# Substitutions in a minibinder against a GCN5-like N-acetyltransferase

The target was a GCN5-like N-acetyltransferase from Nitratireductor.

Target sequence: MTFYLRTAAPSDLPAVQQLLAETWHATYDRLYGVEKVTELTARWHSQETLRKRLTLPHSEFVLADDGSNILGMAFARMEKKDVRLHQLYVSPRHQKRGIGRALLAEVMDCFPEAETISLEVDENNVQALTFYQRNGFSECGRTSDCGGNGDELPALILSRSLRPDS

Starting binder: SEEELDNLSEEEMIKVSALFPKRFGIGPSGNADETYRRAMNKELSKEERVALVKNFKRLKRKNRGELAELLEEVRK

Computed backbone of the complex, before any changes:
């Protein structure tokens, strides 16, 4: 089964919202509890919030699509020459098909002038930590408020250089 | 020609991008024919236009031959 990478459009947002709810519960319920995850996803992934991403300058909102389902998504923004990977999520039903690596590669391809890419990940999300470390990211810091929304979710900051030999 | 892909108007980029899923059978679950029709009639929202232009640029990096074929269809 093949998939291809494309840019999100407004008609995709209900499916993206469902994908995010599904993946967040699968990932974070054991870390934050079901009630907290439900509240966070309702605020962070409302249709209004997702819609604003569609026209955000210097950003890319990428989907993995197999013709029938949205299999995964990524959202990233660039400021100057630094990309922040805000989200990368793959359906729990479509793991181990290379979708996450494909989304990450596409994000990097979308920002050819970028010199670094960084992200925030909960230190207890071991699967995500392993994935990013295998893809050349290393820890460069910590934050007490992942996402900067005042929800005070601590996270590691991981980064990777995007310039060859720089 | 593939060289022409670098000089398209925004409207041409949108139309070519809207046809890609239908023509090559690997597209989104959305209605590519309806999207193309809405592009022809200038009915697309700002968000839809931005998405199609961004997707055209992605396809131009990875599918230049296929896009050149679609450009000929759009220009009929």
């Amino acid at each position: 089964m093949t998939f291809y990478l494309r840019t999100a459009a407004p008609s995709d947002l209900p499916a993206v919202q469902q994908l995010l709810a599904e993946t967040w519960h699968a990932t974070y319920d054991r870390l934050y509890g079901v009630e907290k995850v439900t509240e966070l996803t309702a605020r962070w992934h409302s249709q209004e919030t997702l819609r604003k991403r569609l026209t955000l300058p210097h950003s890319e909102f990428v989907l993995a699509d197999d013709g029938s389902n949205i299999l995964g998504m990524a959202f990233a923004r660039m400021e100057k020459k630094d990309v922040r990977l805000h989200q990368l999520y793959v359906s729990p039903r479509h793991q181990k098909r290379g979708i996450g690596r494909a989304l990450l590669a596409e994000v990097m391809d979308c920002f050819p002038e970028a010199e670094t890419i960084s992200l925030e990940v909960d230190e207890n999300n071991v699967q995500a930590l392993t994935f990013y470390q295998r893809n050349g990211f290393s820890e460069c810091g910590r934050t007490s408020d992942c996402g900067g929304n005042g929800d005070e979710l601590p996270a590691l900051i991981l980064s990777r250089s995007l310039r060859p030999d720089s | 020609s593939e060289e022409e892909l670098d000089n398209l108007s925004e409207e041409e980029m949108i139309k070519v991008s809207a046809l890609f899923p239908k023509r090559f059978g690997i597209g989104p679950s959305g209605n590519a024919d309806e999207t193309y029709r809405r592009a022809m009639n200038k009915e697309l929202s700002k968000e839809e236009r931005v998405a199609l232009v961004k997707n055209f640029k992605r396809l131009k990096r990875k599918n230049r031959g296929e896009l050149a074929e679609l450009l000929e269809e759009v220009r009929k």

All structures and binding outcomes below were computed, and none was measured.

## 1. P21L+F24H+S29G

This mutant outperformed the starting design in silico and became the reference. In binder helix 2, Leu21 met target Arg6 and His24 hydrogen-bonded to target Tyr4, where proline and phenylalanine had made no lasting contact. In the following loop, Ser29 had only grazed the target, whereas the Gly29 backbone bonded to target Ser11 and Asp12. Binder Gly27 added backbone bonds to target Arg6 and Asp65. Glycine's flexibility may have let the loop settle, but no substitution was tested alone.

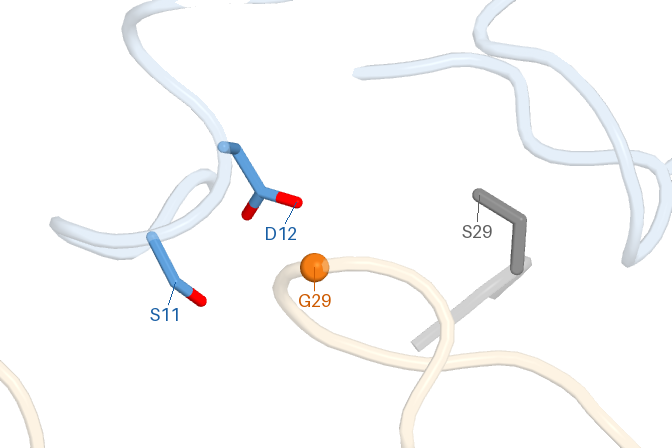
S29G near target Ser11 and Asp12, with the old binder overlaid on the new pose (old side chain gray, new orange, target residues blue). Here and below, any dashes link polar atoms that lie close in one sampled model; the discussion ignores those that don't recur across predictions.

## 2. G25F+V50L+K62G

Computed binding was about the same with these substitutions, and the reference stood. Binder loop residue 25 still only brushed target Gly67, and Leu50 in helix 4 touched target Thr55 as valine had. Gly62 gave up the lysine's salt bridges to target Glu106 and Asp109, suggesting that they were dispensable here.

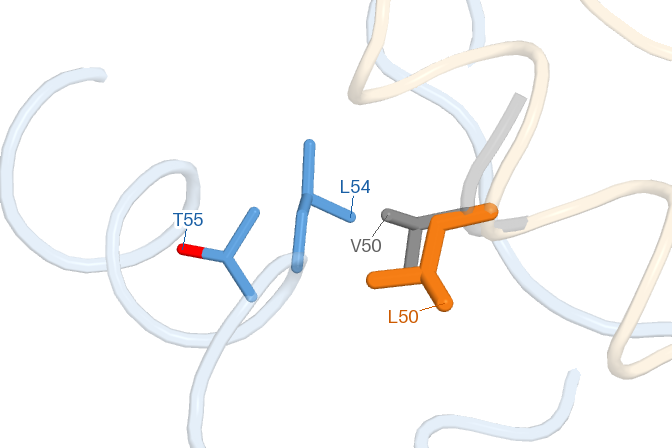
V50L beside target Leu54 and Thr55.

## 3. R58Q

R58Q left predicted affinity essentially unchanged and was not kept. Arg58, in binder helix 4, had formed a salt bridge with target Glu106 and a hydrogen bond to the target Leu5 backbone. Glutamine instead bonded to the side chain and backbone of target Thr7, while still lying against Arg6 and Glu106. The new bonds may have offset the lost charge pair.

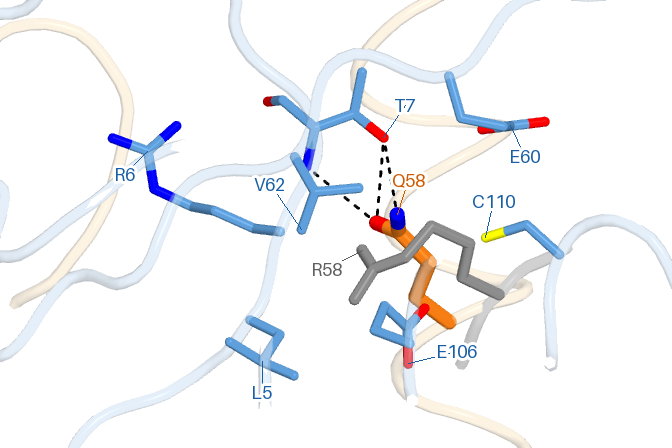
R58Q among target residues including Leu5, Arg6, Thr7 and Glu106.

## 4. N55D

N55D was predicted to stabilize the complex and became the reference. Asn55, in binder helix 4, had rested against target Arg6 and bonded to the Thr7 backbone. Aspartate kept both contacts and also engaged the side chain of that threonine. A short carboxylate probably suited these neighboring hydrogen-bond donors, and the positive charge of Arg6 may have helped.

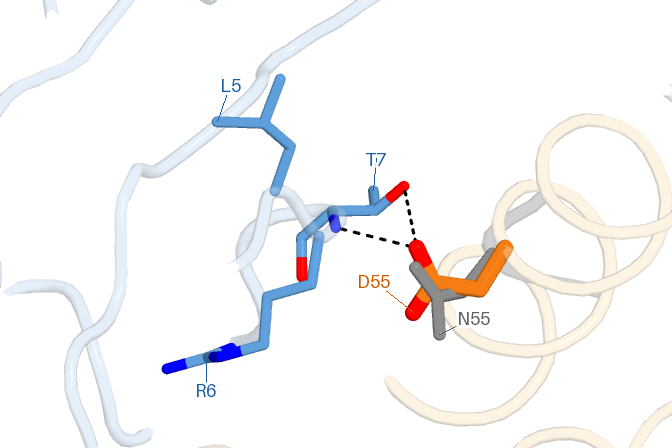
N55D beside target Leu5, Arg6 and Thr7.

## 5. A51I+R61E

Predicted affinity fell sharply with A51I+R61E, so the reference was retained. In binder helix 4, Ile51 extended the alanine's contact from target Thr7 to Ala8 and Ala9, but nearby binder Glu47, Glu48 and Lys54 lost packing. Glu61 forfeited the arginine's salt bridge to target Glu106 and its contact with Asp109. Crowding at position 51, repulsion from the acidic patch, or both could have been responsible.

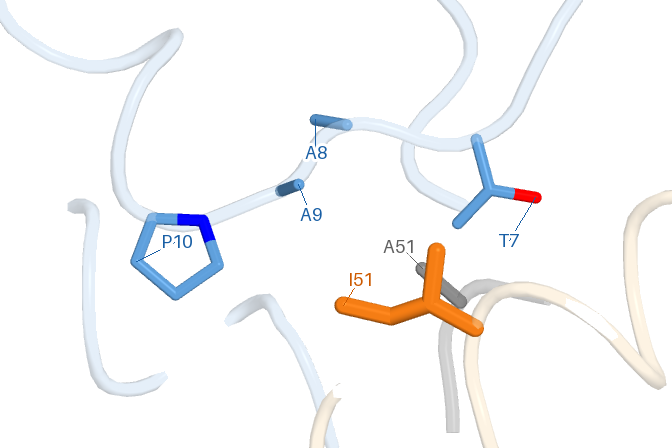
A51I beside target Thr7, Ala8, Ala9 and Pro10.

## 6. P28K

The P28K mutant was less likely to bind, by the model, and was discarded. Binder Pro28 had sat against target Ala9, whereas lysine only skimmed Arg6 and Asp12. Backbone bonds from binder Gly27 to target Arg6 and from binder Gly29 to target Ser11 also disappeared. The proline ring probably held the loop in a shape that supported them.

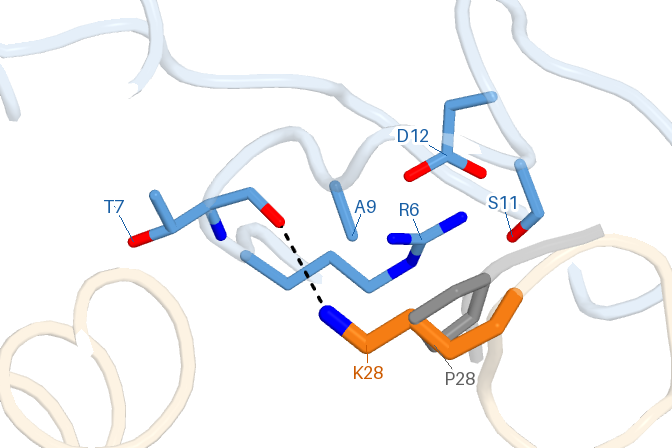
P28K near target Arg6, Ala9, Ser11 and Asp12.

## 7. P28G+D55E

Computed binding went down for this pair, which was not kept. Binder Glu55 reproduced the aspartate's contacts with target Arg6 and Thr7. Gly28, however, lost the proline's contact with target Ala9, and binder Leu21 and His24 left target Arg6 and Tyr4. As with P28K, a loosened loop was a plausible cause, although the longer glutamate may have contributed.

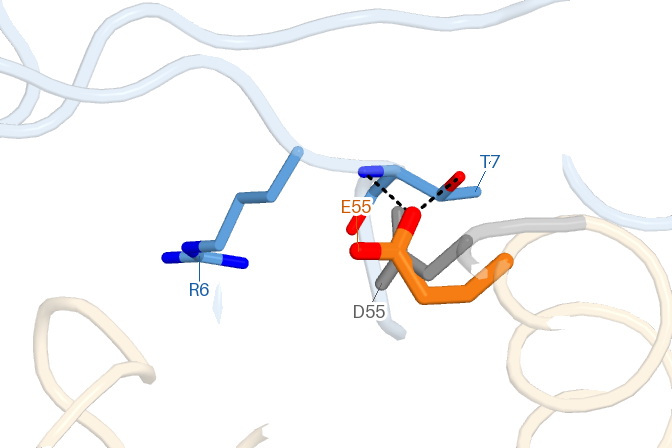
D55E beside target Arg6 and Thr7.

## 8. H24P+I26L+E47P

This mutant underperformed the reference by a wide margin in silico and was dropped. Binder Pro24 lost the histidine's bond to target Tyr4, Leu26 lost the isoleucine's packing against target Tyr4 and Asp65, and the backbone bonds of binder Gly27 vanished. Binder Pro47 still touched target Pro10, Leu54 and Thr55 but could not replace the glutamate's salt bridge to Arg51. Either proline may also have strained its helix.

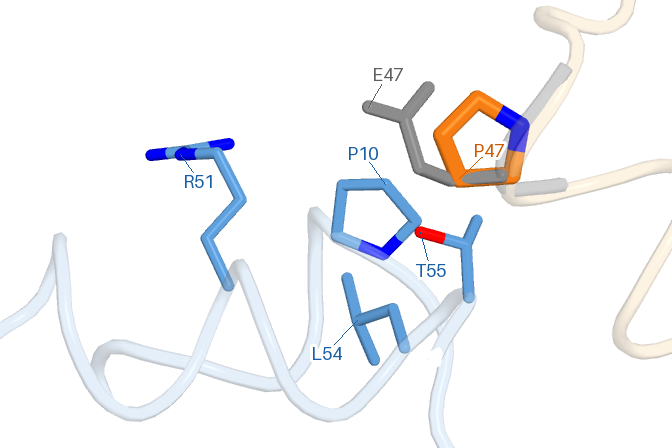
E47P among target Pro10, Arg51, Leu54 and Thr55.

## 9. E47D+D55S

E47D+D55S was predicted to destabilize the complex substantially, and the reference stood. Binder Asp47 preserved the salt bridge to target Arg51 and the contact with Pro10 but no longer reached Leu54 or Thr55. Of the aspartate's contacts, binder Ser55 kept only the bond to the target Thr7 backbone. Both helix 4 side chains were apparently too short, though their effects were not separated.

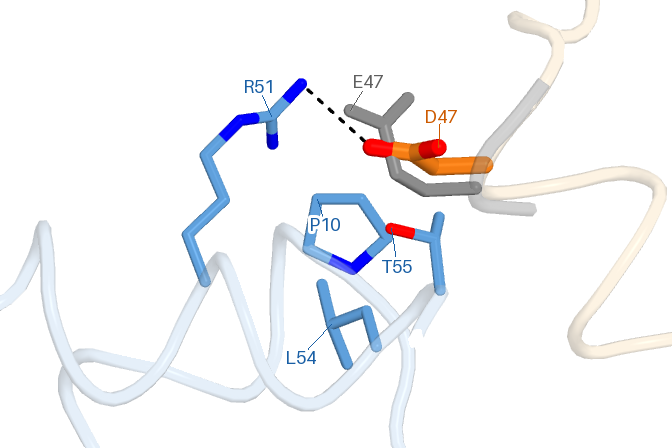
E47D among target Pro10, Arg51, Leu54 and Thr55.

## 10. K54H+R58Y

Predicted affinity fell with K54H+R58Y, which was set aside. Binder His54 stayed against target Thr7 but lacked the lysine's bond to the Ser59 backbone. Binder Tyr58 spread across target Arg6, Val62 and Cys110 and bonded to Thr7 and Glu60, while losing the salt bridge to Glu106. The broader contact apparently did not compensate for the changes in these flexible, charged side chains.

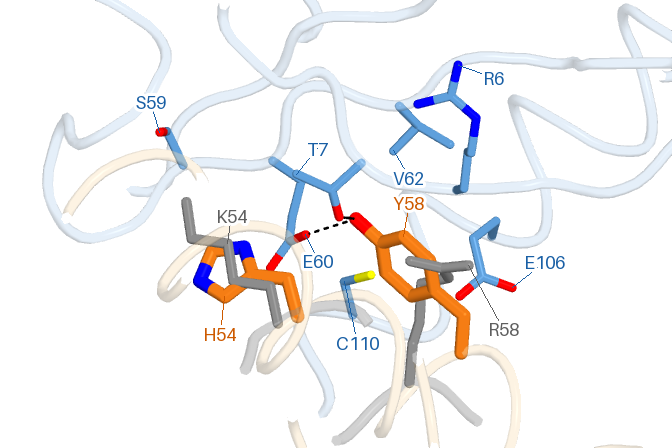
R58Y and K54H near target Thr7, Ser59, Glu60 and Glu106.

## 11. A32G+R64P

Computed binding went up with A32G+R64P, which became the reference. Neither position, in binder helices 3 and 5 respectively, held a persistent target contact before or after. Elsewhere, binder Phe20 met target Tyr4 and binder Lys62 paired with target Glu106. Both contacts had also appeared in a poorer mutant, so they did not readily explain the gain; an indirect effect on the backbone was possible.

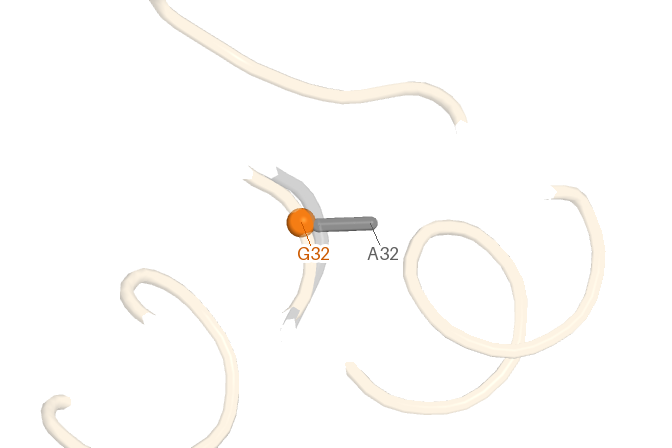
A32G, with no target residue close enough to draw.

## 12. G29I+E47N+R58E

By the model, this mutant was far less likely to bind, and it was rejected. It could not be placed reliably on the target, so its contacts were unknown. The substitutions put a branched residue at the binder's loop glycine, removed the charge facing target Arg51, and set an acid where arginine had paired with target Glu106. Any of these could have contributed.

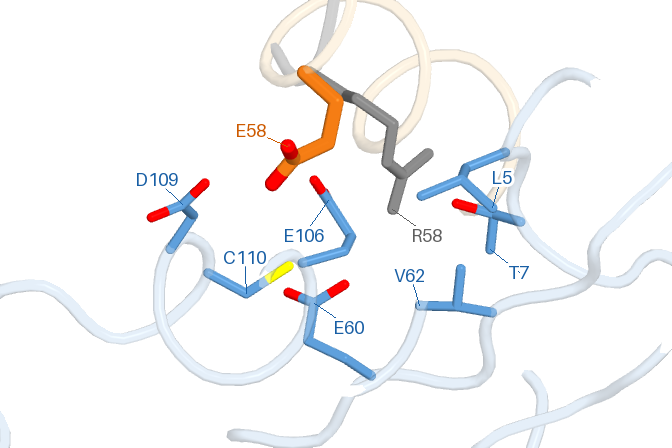
R58E overlaid on the earlier design's pose, near target Glu60, Glu106 and Asp109.

## 13. G25T+R58Y

G25T+R58Y underperformed in silico and was not carried forward. Binder Thr25, like glycine, made only glancing contact with target Gly67. Binder Tyr58 lay against target Leu5 and Glu106 but lost the arginine's salt bridge and its contacts with Arg6 and Thr7. Since neutral glutamine had been tolerated, the ring's shape may have mattered more than the missing charge, though tyrosine was never tested alone.

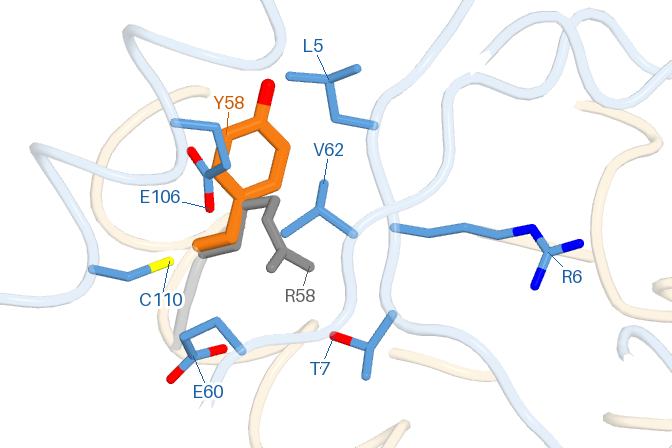
R58Y among target residues including Leu5, Arg6, Thr7 and Glu106.

## 14. F20L+I26Q+E47D

Computed binding went down steeply with these substitutions, leaving the reference in place. Binder Leu20 and Gln26 lost the contacts that phenylalanine and isoleucine had made with target Tyr4, and the bond from binder His24 went too. Binder Asp47 retained only target Pro10. Loss of nonpolar cover around the tyrosine and shorter reach at position 47 were both plausible causes.

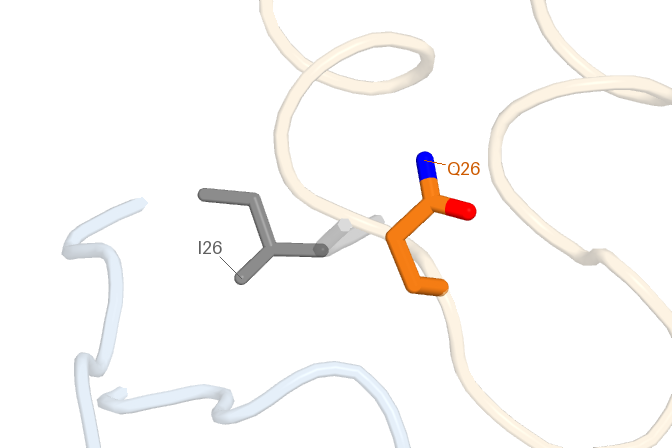
I26Q, with the old binder overlaid on the new pose and no target residue close enough to draw.

## 15. H24K+I26F+G29S

This mutant was predicted to destabilize the complex and was not adopted. Binder Phe26 kept the isoleucine's contacts and added target Asp66 and Gly67. However, binder Lys24 lost the bond to target Tyr4, and binder Ser29 lost the backbone bonds to target Ser11 and Asp12. These losses probably outweighed the extra packing.

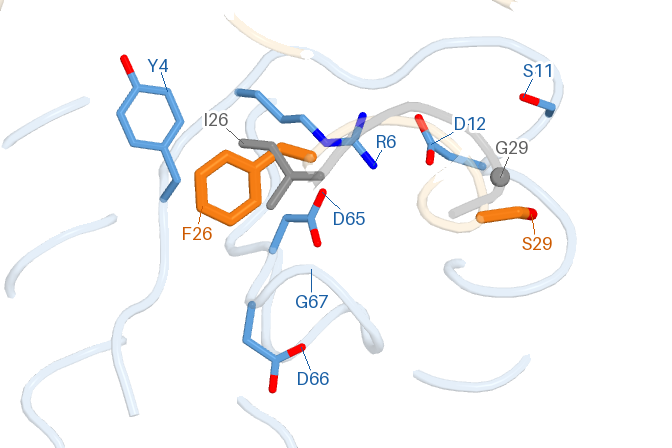
I26F and G29S near target Tyr4, Ser11, Asp12 and Asp65 to Gly67.

## Final design and what the predictions favor

The best design, mutant 11, carried P21L+F24H+S29G+N55D+A32G+R64P. It far outperformed the starting design in silico, and its interface was predicted with confidence.

Final binder: SEEELDNLSEEEMIKVSALFLKRHGIGPGGNGDETYRRAMNKELSKEERVALVKDFKRLKRKNPGELAELLEEVRK

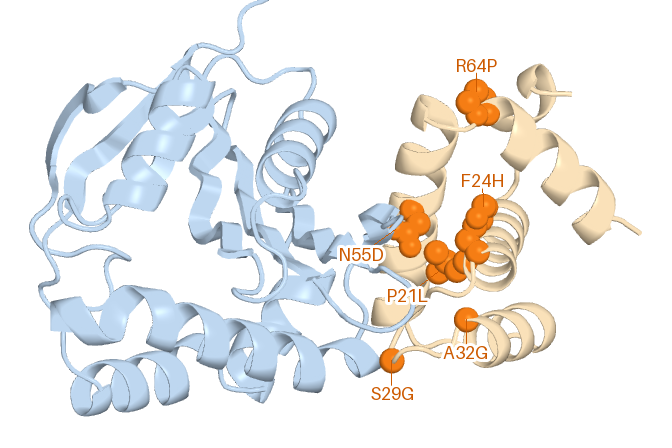
The final complex, with the target pale blue, the binder pale orange and side chains that differ from the start as orange spheres.

The predictions favored gripping the target's Tyr4 to Thr7 strand with two binder segments. In helix 2 and its loop, nonpolar Phe20 and Ile26 and hydrogen-bonding His24 surrounded target Tyr4, while Leu21 met target Arg6. Binder Pro28, flanked by Gly27 and Gly29, appeared to position the backbone for hydrogen bonds.

In binder helix 4, the predictions favored a long acid at 47 for target Arg51, Leu54 and Thr55, a small residue at 51, lysine at 54, and aspartate at 55 for target Thr7. Position 58 accepted arginine or glutamine. Binder Arg61 suited the acidic patch at target Glu106 and Asp109, while Lys62 seemed less important. Binder Gly32 and Pro64 helped as a pair, for unclear reasons.

The predictions argued against replacing binder Pro28 or Gly29, stripping contacts from target Tyr4, shortening binder Glu47, placing tyrosine at 58, or facing the acidic patch with acids. Apart from Pro28, these cautions rested on combined substitutions and were less certain.